Client: The target is an NADH:ubiquinone oxidoreductase 30kDa subunit domain-containing protein from Acidobacteriota: MVGRDWESEVKAVFGEDNVSRGADGYFWVQIGPQALRESVAALKDRLGLTNLSTIVAEDMREHYLLSYPFLGGIVVTLQVRIDKDKPEVPSLAGTVAGAIVYEREVHDVMGITPVGHPDLRRQVLPDDWPVGVHPLRKDTKLPSGSME

The starting design is a 77-residue minibinder: MKKKIVKLLIELNELIQKTKDDPNGAVSFFHPDGSNEKESEEEAIRILKAKGYSDEEIDKLAELFKAVYELRKEEKQ

Folding the sequences together gives this model.
């Protein structure tokens, strides 16, 4: 159908209060972590958006934030707030191409655990990097260039 | 390669310490498995710019993940 009303379709799937239009002109959808797998299925089945291009992880001080941009005729980015007390999110590995690697990277540098990941091992951090040190968190302070 | 990644992680952490009062902290990731790496990089940059990250932060993140991608490509060969 030429001239699809993407805004109406996205809002119908996710609820009007959860959908916004970003400065990039694309849609951003707020979801809870428990809704992640269901939301990905709805993107694929109802909106035809199947290509996860990356995962962006942020430390927002009071919480972590994960952004999942799905590409197709438009871009819809799912955003998930993660409690710092329980830094976990359901794994998309096995159902979304690329997720297995993206999730390792997020775990390495931010310390957010992809629950149900089939092979959670280091992707970014060298094997001898200290356990539990996630270098892109705001509360992690590394020595400034002093030891190599 | 390992030393380069460690150096980039330290430099990026230093940038994060300079902006610790800023609400943003960022990680950018690229798809390494034969998908279009350029598409993944372009989308990550677009998202980070839309969220207001500085060019310095974005460039350092891109440098880190390019180094990681090159390391993983060498391991497959």
């Amino acid at each position: 159908m030429v001239g699809r009303d993407w805004e109406s379709e996205v809002k119908a799937v996710f609820g009007e209060d959860n959908v916004s239009r970003g400065a990039d002109g694309y849609f951003w959808v707020q979801i809870g972590p428990q809704a992640l797998r269901e939301s990905v299925a709805a993107l694929k089945d109802r909106l035809g958006l199947t290509n996860l291009s990356t995962i962006v992880a942020e430390d927002m001080r009071e919480h972590y934030l994960l952004s999942y941009p799905f590409l197709g005729g438009i871009v819809v980015t799912l955003q998930v707030r993660i409690d710092k007390d329980k830094p976990e999110v359901p794994s998309l590995a096995g159902t979304v191409a690329g997720a297995i690697v993206y999730e390792r990277e997020v775990h390495d540098v931010m310390g957010i655990t992809p629950v149900g990941h089939p092979d959670l091992r280091r992707q970014v951090l060298p094997d001898d990097w200290p356990v539990g040190v996630h270098p892109l968190r705001k509360d992690t302070k590394l020595p400034s260039g002093s030891m190599e | 390669m390992k030393k380069k990644i460690v150096k980039l992680l330290i430099e990026l952490n230093e940038l994060i310490q300079k902006t610790k009062d800023d609400p943003n902290g960022a990680v950018s990731f690229f798809h390494p498995d034969g998908s279009n790496e350029k598409e993944s990089e372009e989308e990550a940059i677009r998202i980070l710019k839309a969220k207001g990250y500085s060019d310095e932060e974005i460039d350092k993140l891109a440098e880190l993940f390019k180094a990681v991608y090159e390391l993983r490509k060498e391991e497959k060969q």

Where do they meet?

Consultant: The binder's first helix lies along a target loop carrying Trp129, Pro135 and Leu136. Its second helix covers the target's sheet around Trp28, Val56 and Glu58, while its short strand and third helix meet the target helix bearing Glu105. These structures, and every verdict on whether a swap helps, hurts or maintains binding, come from computation rather than measurement.

Client: Taking that design as the parent sequence, what happens with Asp21→Asn, Ala26→Pro and Val68→Ile?

Consultant: Predicted binding is unchanged. Pro26 in the binder's strand settles against target Met110 and Leu136, but loop residue 21 loses its backbone hydrogen bond to target Arg61, and Ile68 in the third helix only grazes target Val124. Gains and losses may cancel.

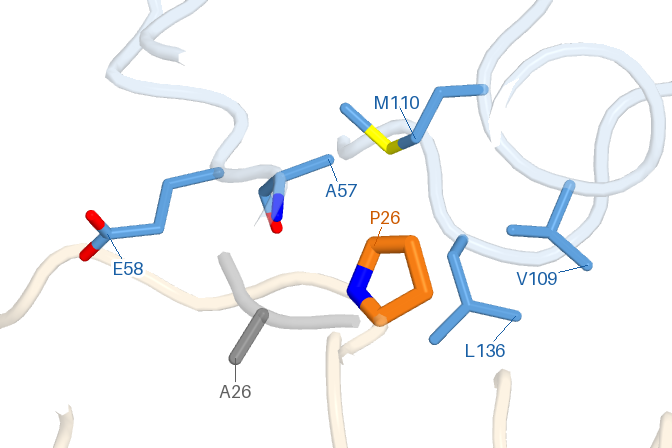
Ala26→Pro is shown near target Met110 and Leu136, with the old side chain gray, the new one orange and target residues blue. Only one of the repeated predictions is pictured each time, with dashes for its possible hydrogen bonds; the text counts only contacts that most of the models share.

Client: What about Glu43→Gln, in the second helix?

Consultant: The mutant is level with the parent sequence. Either side chain rests against target Ser53 and Leu71, suggesting that the negative charge contributes little here.

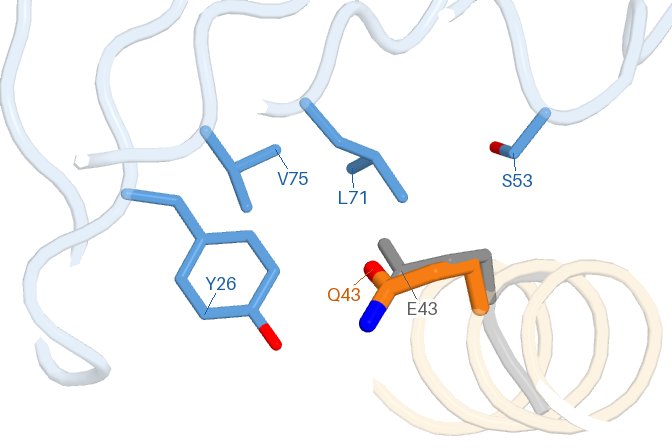
Glu43→Gln is shown with target Tyr26, Ser53, Leu71 and Val75.

Client: And Pro23→Ile, Glu43→His and Phe65→His?

Consultant: Predicted binding holds steady. His43 hydrogen-bonds to target Ser53 and reaches Pro69, while His65 in the third helix gives up most of phenylalanine's packing against target Glu105 and Val124. Binder loop residue 23 stays peripheral.

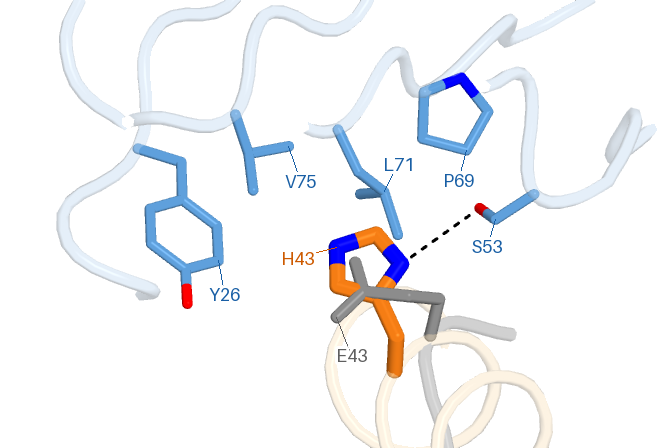
Glu43→His appears beside target Ser53, Pro69 and Leu71.

Client: How do Leu9→Ala, Lys20→Arg and Leu48→Arg fare?

Consultant: Predicted binding is reduced. Ala9 in the first helix still meets target Trp129 and Pro135, and binder positions 20 and 48 have little contact before or after, so the contacts offer no clear cause. A methyl group may fill that hydrophobic patch less well than leucine, but this mutant doesn't isolate the effect.

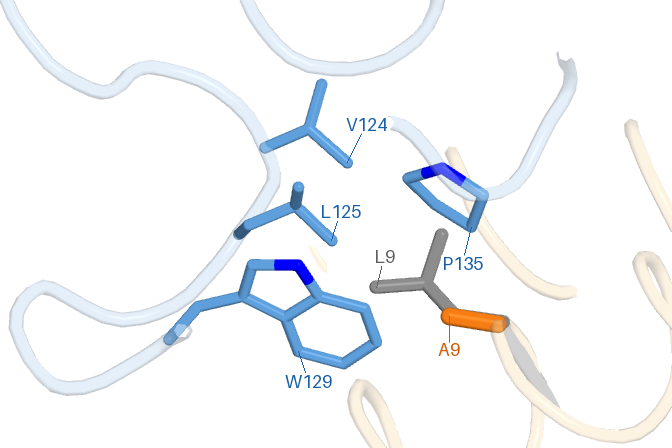
Leu9→Ala is shown among target Val124, Leu125, Trp129 and Pro135.

Client: What do Ile10→Thr, Ser40→Asp and Ile47→Leu do?

Consultant: They leave predicted binding unchanged. In the second helix, Leu47 covers target Trp28, Val56 and Pro69 as isoleucine does, consistent with their similar size and hydrophobicity. Asp40 touches target Ser53 without serine's hydrogen bond to its backbone, and Thr10 in the first helix meets target Ser144.

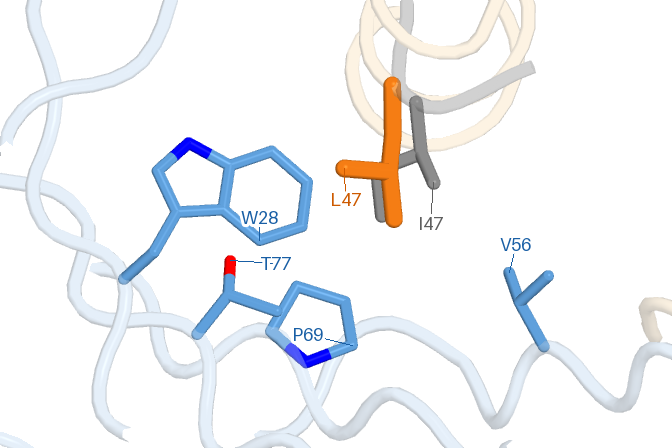
Ile47→Leu is drawn with target Trp28, Val56, Pro69 and Thr77.

Client: And Phe29→Ile, in the strand?

Consultant: It is equivalent by the score. The ring's packing against target Glu105, Val106 and Val109 disappears, and the backbone of Ile29 hydrogen-bonds to target Thr54. The ring seems dispensable in this setting.

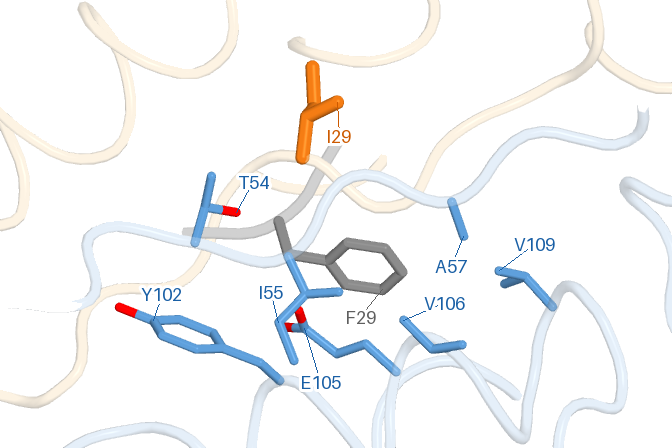
Phe29→Ile appears with target Thr54, Glu105, Val106 and Val109.

Client: What follows from reversing a charge in the third helix, Arg72→Glu?

Consultant: Predicted binding stays about the same. The salt bridge to target Glu105 goes, and Glu72 hydrogen-bonds to target Gln123. That bridge may be worth little, perhaps because pairing charges costs them favorable contact with water.

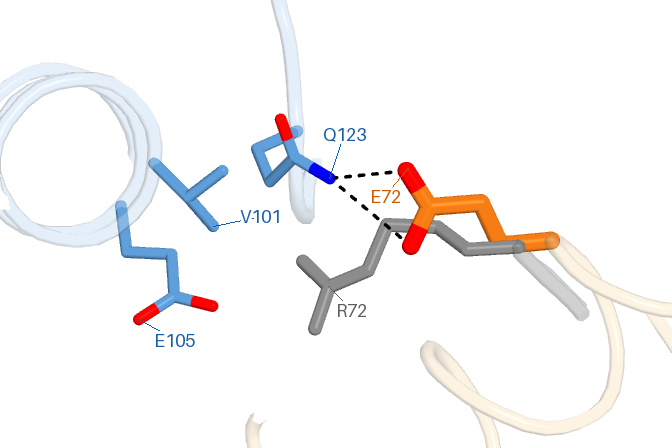
Arg72→Glu is shown beside target Val101, Glu105 and Gln123.

Client: How about Ser28→Tyr, Phe30→Ala and Ala50→Lys?

Consultant: Predicted binding is improved, and this mutant becomes the parent sequence. Where Ser28 has no lasting contact, Tyr28 lies against target Glu105, Val109 and Leu136, hydrogen-bonds to Glu105, and pairs its backbone with target Ala57. Just past the strand, Phe30 only skims the surface, whereas Ala30 makes backbone hydrogen bonds to target Thr54 and Ile55 and nestles against Tyr102 and Glu105. In the second helix, Lys50 takes over binder Arg46's salt bridge to target Asp24.

Moving the bulk from position 30 to 28 plausibly lets the binder's strand join the target's sheet, though no swap can be credited alone.

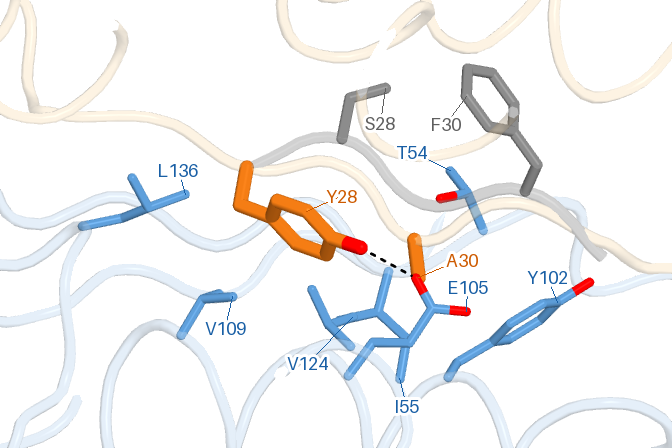
Ser28→Tyr and Phe30→Ala are shown with target Thr54, Ile55, Tyr102, Glu105, Val109 and Leu136.

Client: What does Ala26→Ser do in that strand?

Consultant: Predicted binding is unchanged. Backbone pairing with target Asp59 persists, while packing against target Lys138 gives way to a hydrogen bond to the backbone of Leu136. Either small residue seems to fit, and alanine stays.

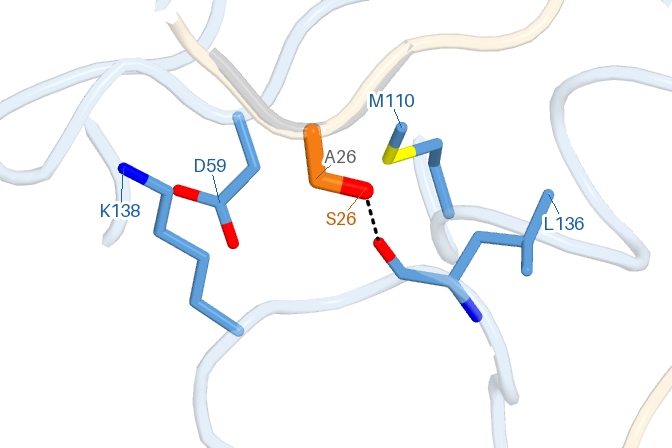
Ala26→Ser appears near target Asp59, Leu136 and Lys138.

Client: And Ile10→His, Glu14→Tyr and Tyr53→Asn?

Consultant: That mutant is inferior by the score. In the first helix, His10 adds contact with target Trp129 and Leu142, while Tyr14 finds no steady partner. Binder loop residue 53 loses both its hydrogen bond and its packing with target Glu58. Asparagine's shorter reach may explain the decline, although the other swaps could contribute.

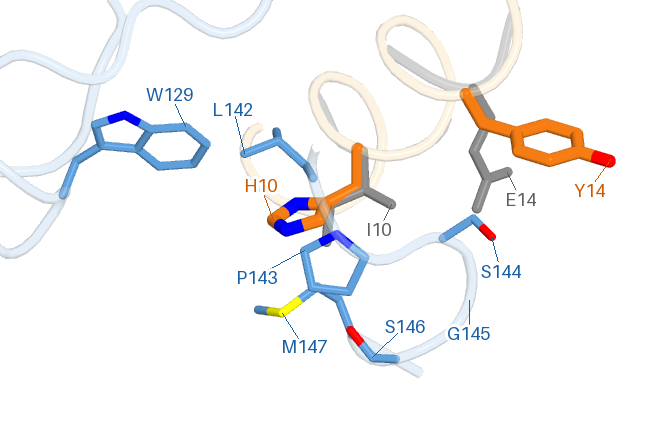
Ile10→His and Glu14→Tyr are drawn with target Trp129, Leu142, Ser144 and Met147.

Client: What comes of Lys20→Pro, Pro23→Glu and Ser40→Ala?

Consultant: There is no real shift in predicted binding. Pro20, in the loop before the strand, loses a backbone hydrogen bond and most contact with target Lys138, and Glu23 engages nothing consistently. Ala40 touches target Ser53 as serine does, so the hydroxyl appears optional.

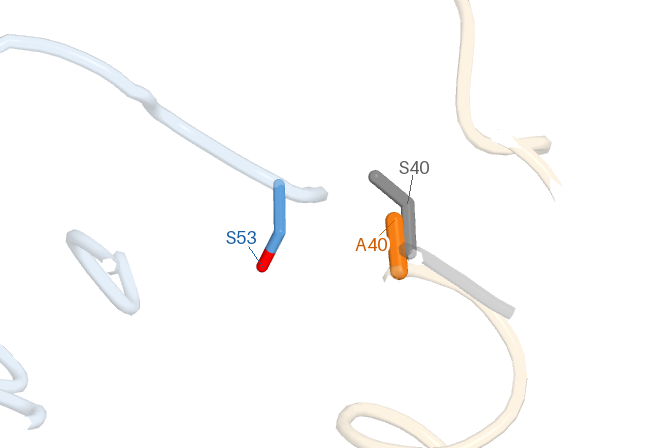
Ser40→Ala is shown next to target Ser53.

Client: What about Gly25→Ala, His31→Ala and Lys51→Gln?

Consultant: This mutant is superior by the score and becomes the parent sequence. In the second helix, Gln51 replaces lysine's salt bridge to target Glu58 with a neutral hydrogen bond and leaves target Trp28. In the loops flanking the strand, Ala25 remains marginal and Ala31 keeps the backbone hydrogen bond to target Glu105. These contacts don't readily explain the gain. Alanine might steady the loop by being less flexible than glycine, but that is conjecture.

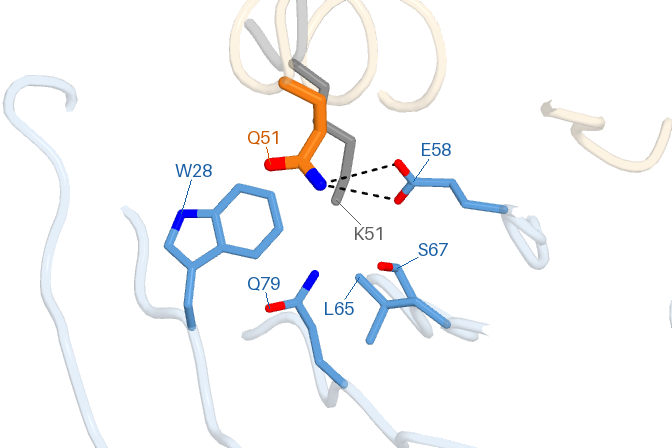
Lys51→Gln appears with target Trp28, Glu58, Leu65, Ser67 and Gln79.

Client: And Arg72→Leu?

Consultant: Predicted binding is improved, so Leu72 joins the parent sequence. It gives up the salt bridge to target Glu105, keeps contact with Val101 and adds Gln123. Elsewhere, binder Lys2 gains packing against target Val124 and Leu125, and binder Pro32 against target Tyr102. Since glutamate here makes no difference in the starting design, the benefit probably comes from a compact hydrophobic side chain more than from removing the positive charge.

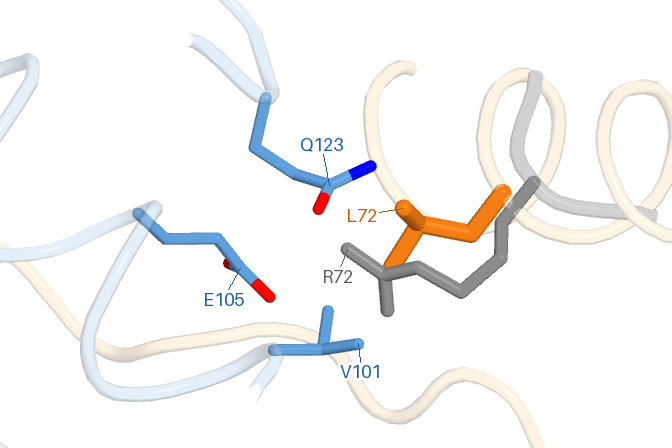
Arg72→Leu is shown beside target Val101, Glu105 and Gln123.

Client: How does Glu43→Gln behave in this parent sequence?

Consultant: Again predicted binding is unchanged. Gln43 keeps target Ser53 and Leu71 and adds Pro69 without evident benefit, so glutamate remains.

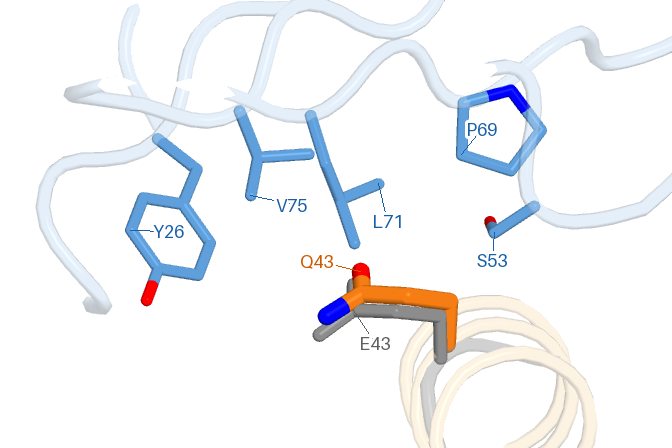
Glu43→Gln is drawn with target Ser53, Pro69 and Leu71.

Client: And Glu14→Met, Glu43→Gln and Ala44→Leu together?

Consultant: Predicted binding is greatly reduced. Met14 has no stable contact, while Leu44 in the second helix presses on target Val56, which alanine only brushes. Binder Lys2 also loses its hold on target Val124 and Leu125. Gln43 alone is tolerated, so suspicion falls on the other swaps or the combination. Leucine may be too bulky beside the sheet and shift the binder.

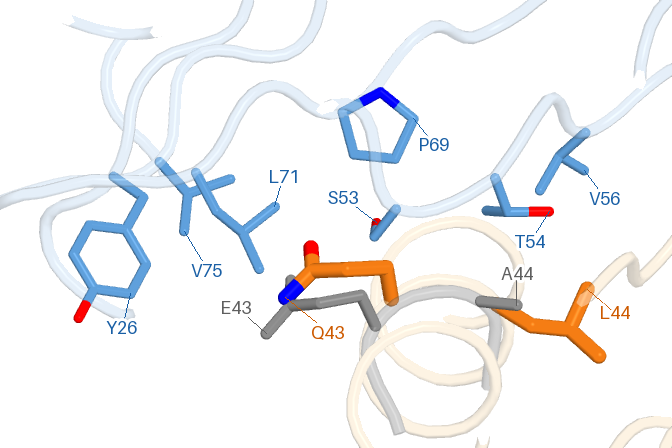
Glu43→Gln and Ala44→Leu appear with target Thr54, Val56, Pro69 and Leu71.

Client: What happens with Tyr28→Phe?

Consultant: The mutant ties with the parent sequence by the score. The hydrogen bond to target Glu105 is lost, but backbone pairing with Ala57 and the ring's packing persist, now including target Val106. The ring likely matters more than its hydroxyl.

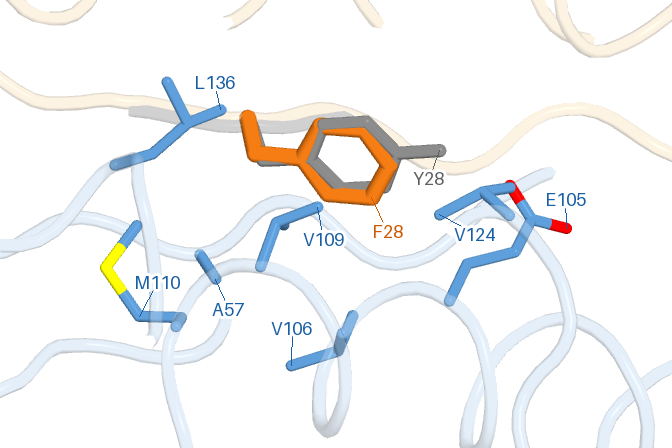
Tyr28→Phe is shown among target Ala57, Glu105, Val106, Val109 and Leu136.

Client: And Glu43→Tyr?

Consultant: Predicted binding is much the same. Tyr43 spreads across target Tyr26, Pro69, Leu71 and Val75 and hydrogen-bonds to Thr77, while binder Gln51 loses packing against target Glu58. A broader contact patch doesn't necessarily make a better design.

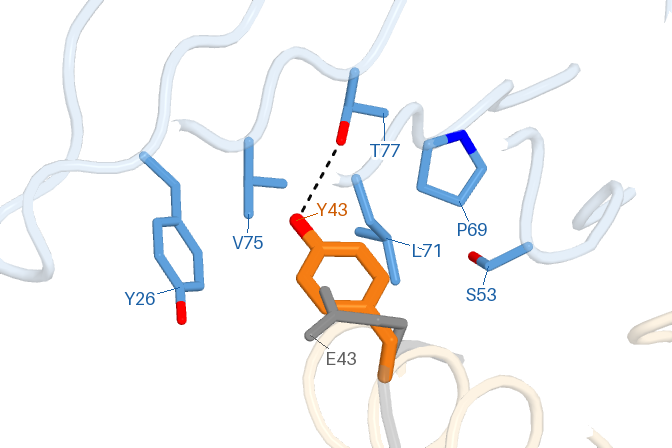
Glu43→Tyr is drawn with target Tyr26, Pro69, Leu71, Val75 and Thr77.

Client: How do Ala30→Gly, Pro32→Val and Ser40→Asp fare?

Consultant: The result is inferior by the score. Gly30 keeps the backbone hydrogen bonds but lacks alanine's packing against target Tyr102 and Glu105. Val32 touches target Val101 as well as Tyr102, and Asp40 loses the hydrogen bond to target Ser53. Asp40 is tolerated in an earlier mutant, so the missing methyl or a more flexible loop seems the likelier cause.

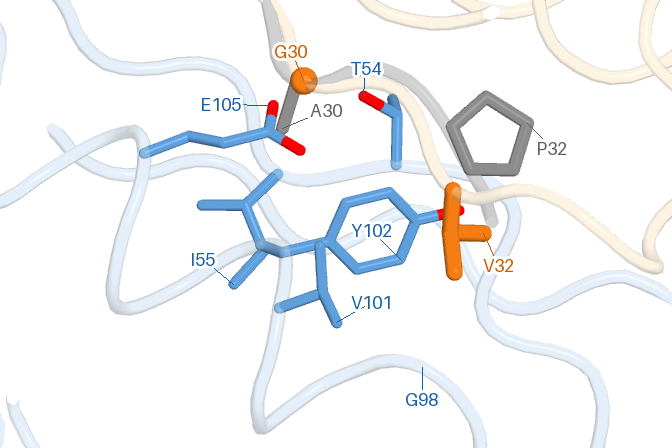
Ala30→Gly and Pro32→Val appear with target Thr54, Ile55, Val101, Tyr102 and Glu105.

Client: Which design is best overall?

Consultant: It is the parent sequence carrying Gly25→Ala, Ser28→Tyr, Phe30→Ala, His31→Ala, Ala50→Lys, Lys51→Gln and Arg72→Leu: MKKKIVKLLIELNELIQKTKDDPNAAVYFAAPDGSNEKESEEEAIRILKKQGYSDEEIDKLAELFKAVYELLKEEKQ

It is far superior to the start by the score, and its interface is predicted with confidence.

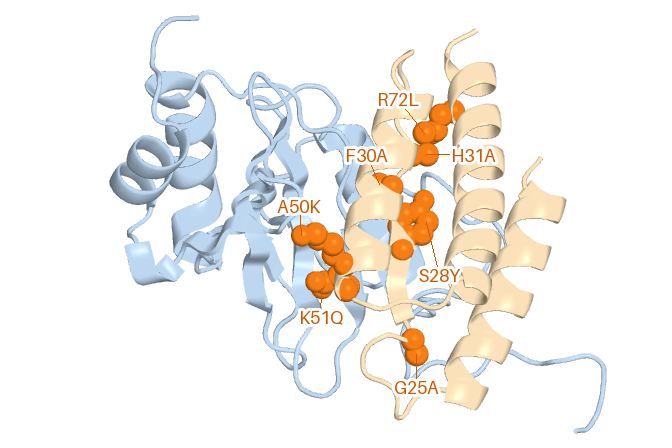
The whole final complex is shown with the target pale blue, the binder pale orange and side chains that differ from the start as orange spheres.

Client: So what does this target want from a binder?

Consultant: The predictions favor a binder strand and adjoining loop that pair with the backbone of target Ile55, Ala57 and Asp59. That arrangement goes with a small residue at binder position 26, an aromatic ring at 28 against target Val109 and Leu136, and alanine at 30. At binder position 72, leucine is favored over arginine beside target Val101. The combination of Ala25, Ala31 and Gln51 is also favored, for less clear reasons.

Around that center, the best model keeps hydrophobic Leu9, Leu12 and Ile16 against target Leu136, with polar Asn13 and Gln17 bonding to that loop's backbone. It also keeps a branched hydrophobic residue at binder position 47 over the target's sheet, and Tyr53 reaching target Glu58. Binder position 43 accepts varied side chains without predicted gain.

The changes to avoid are less certain, because each comes from a combined mutant. The predictions caution against shrinking binder Leu9 or Tyr53, replacing Ala30 and Pro32 with more flexible residues, and especially adding bulk at position 44 alongside methionine at 14.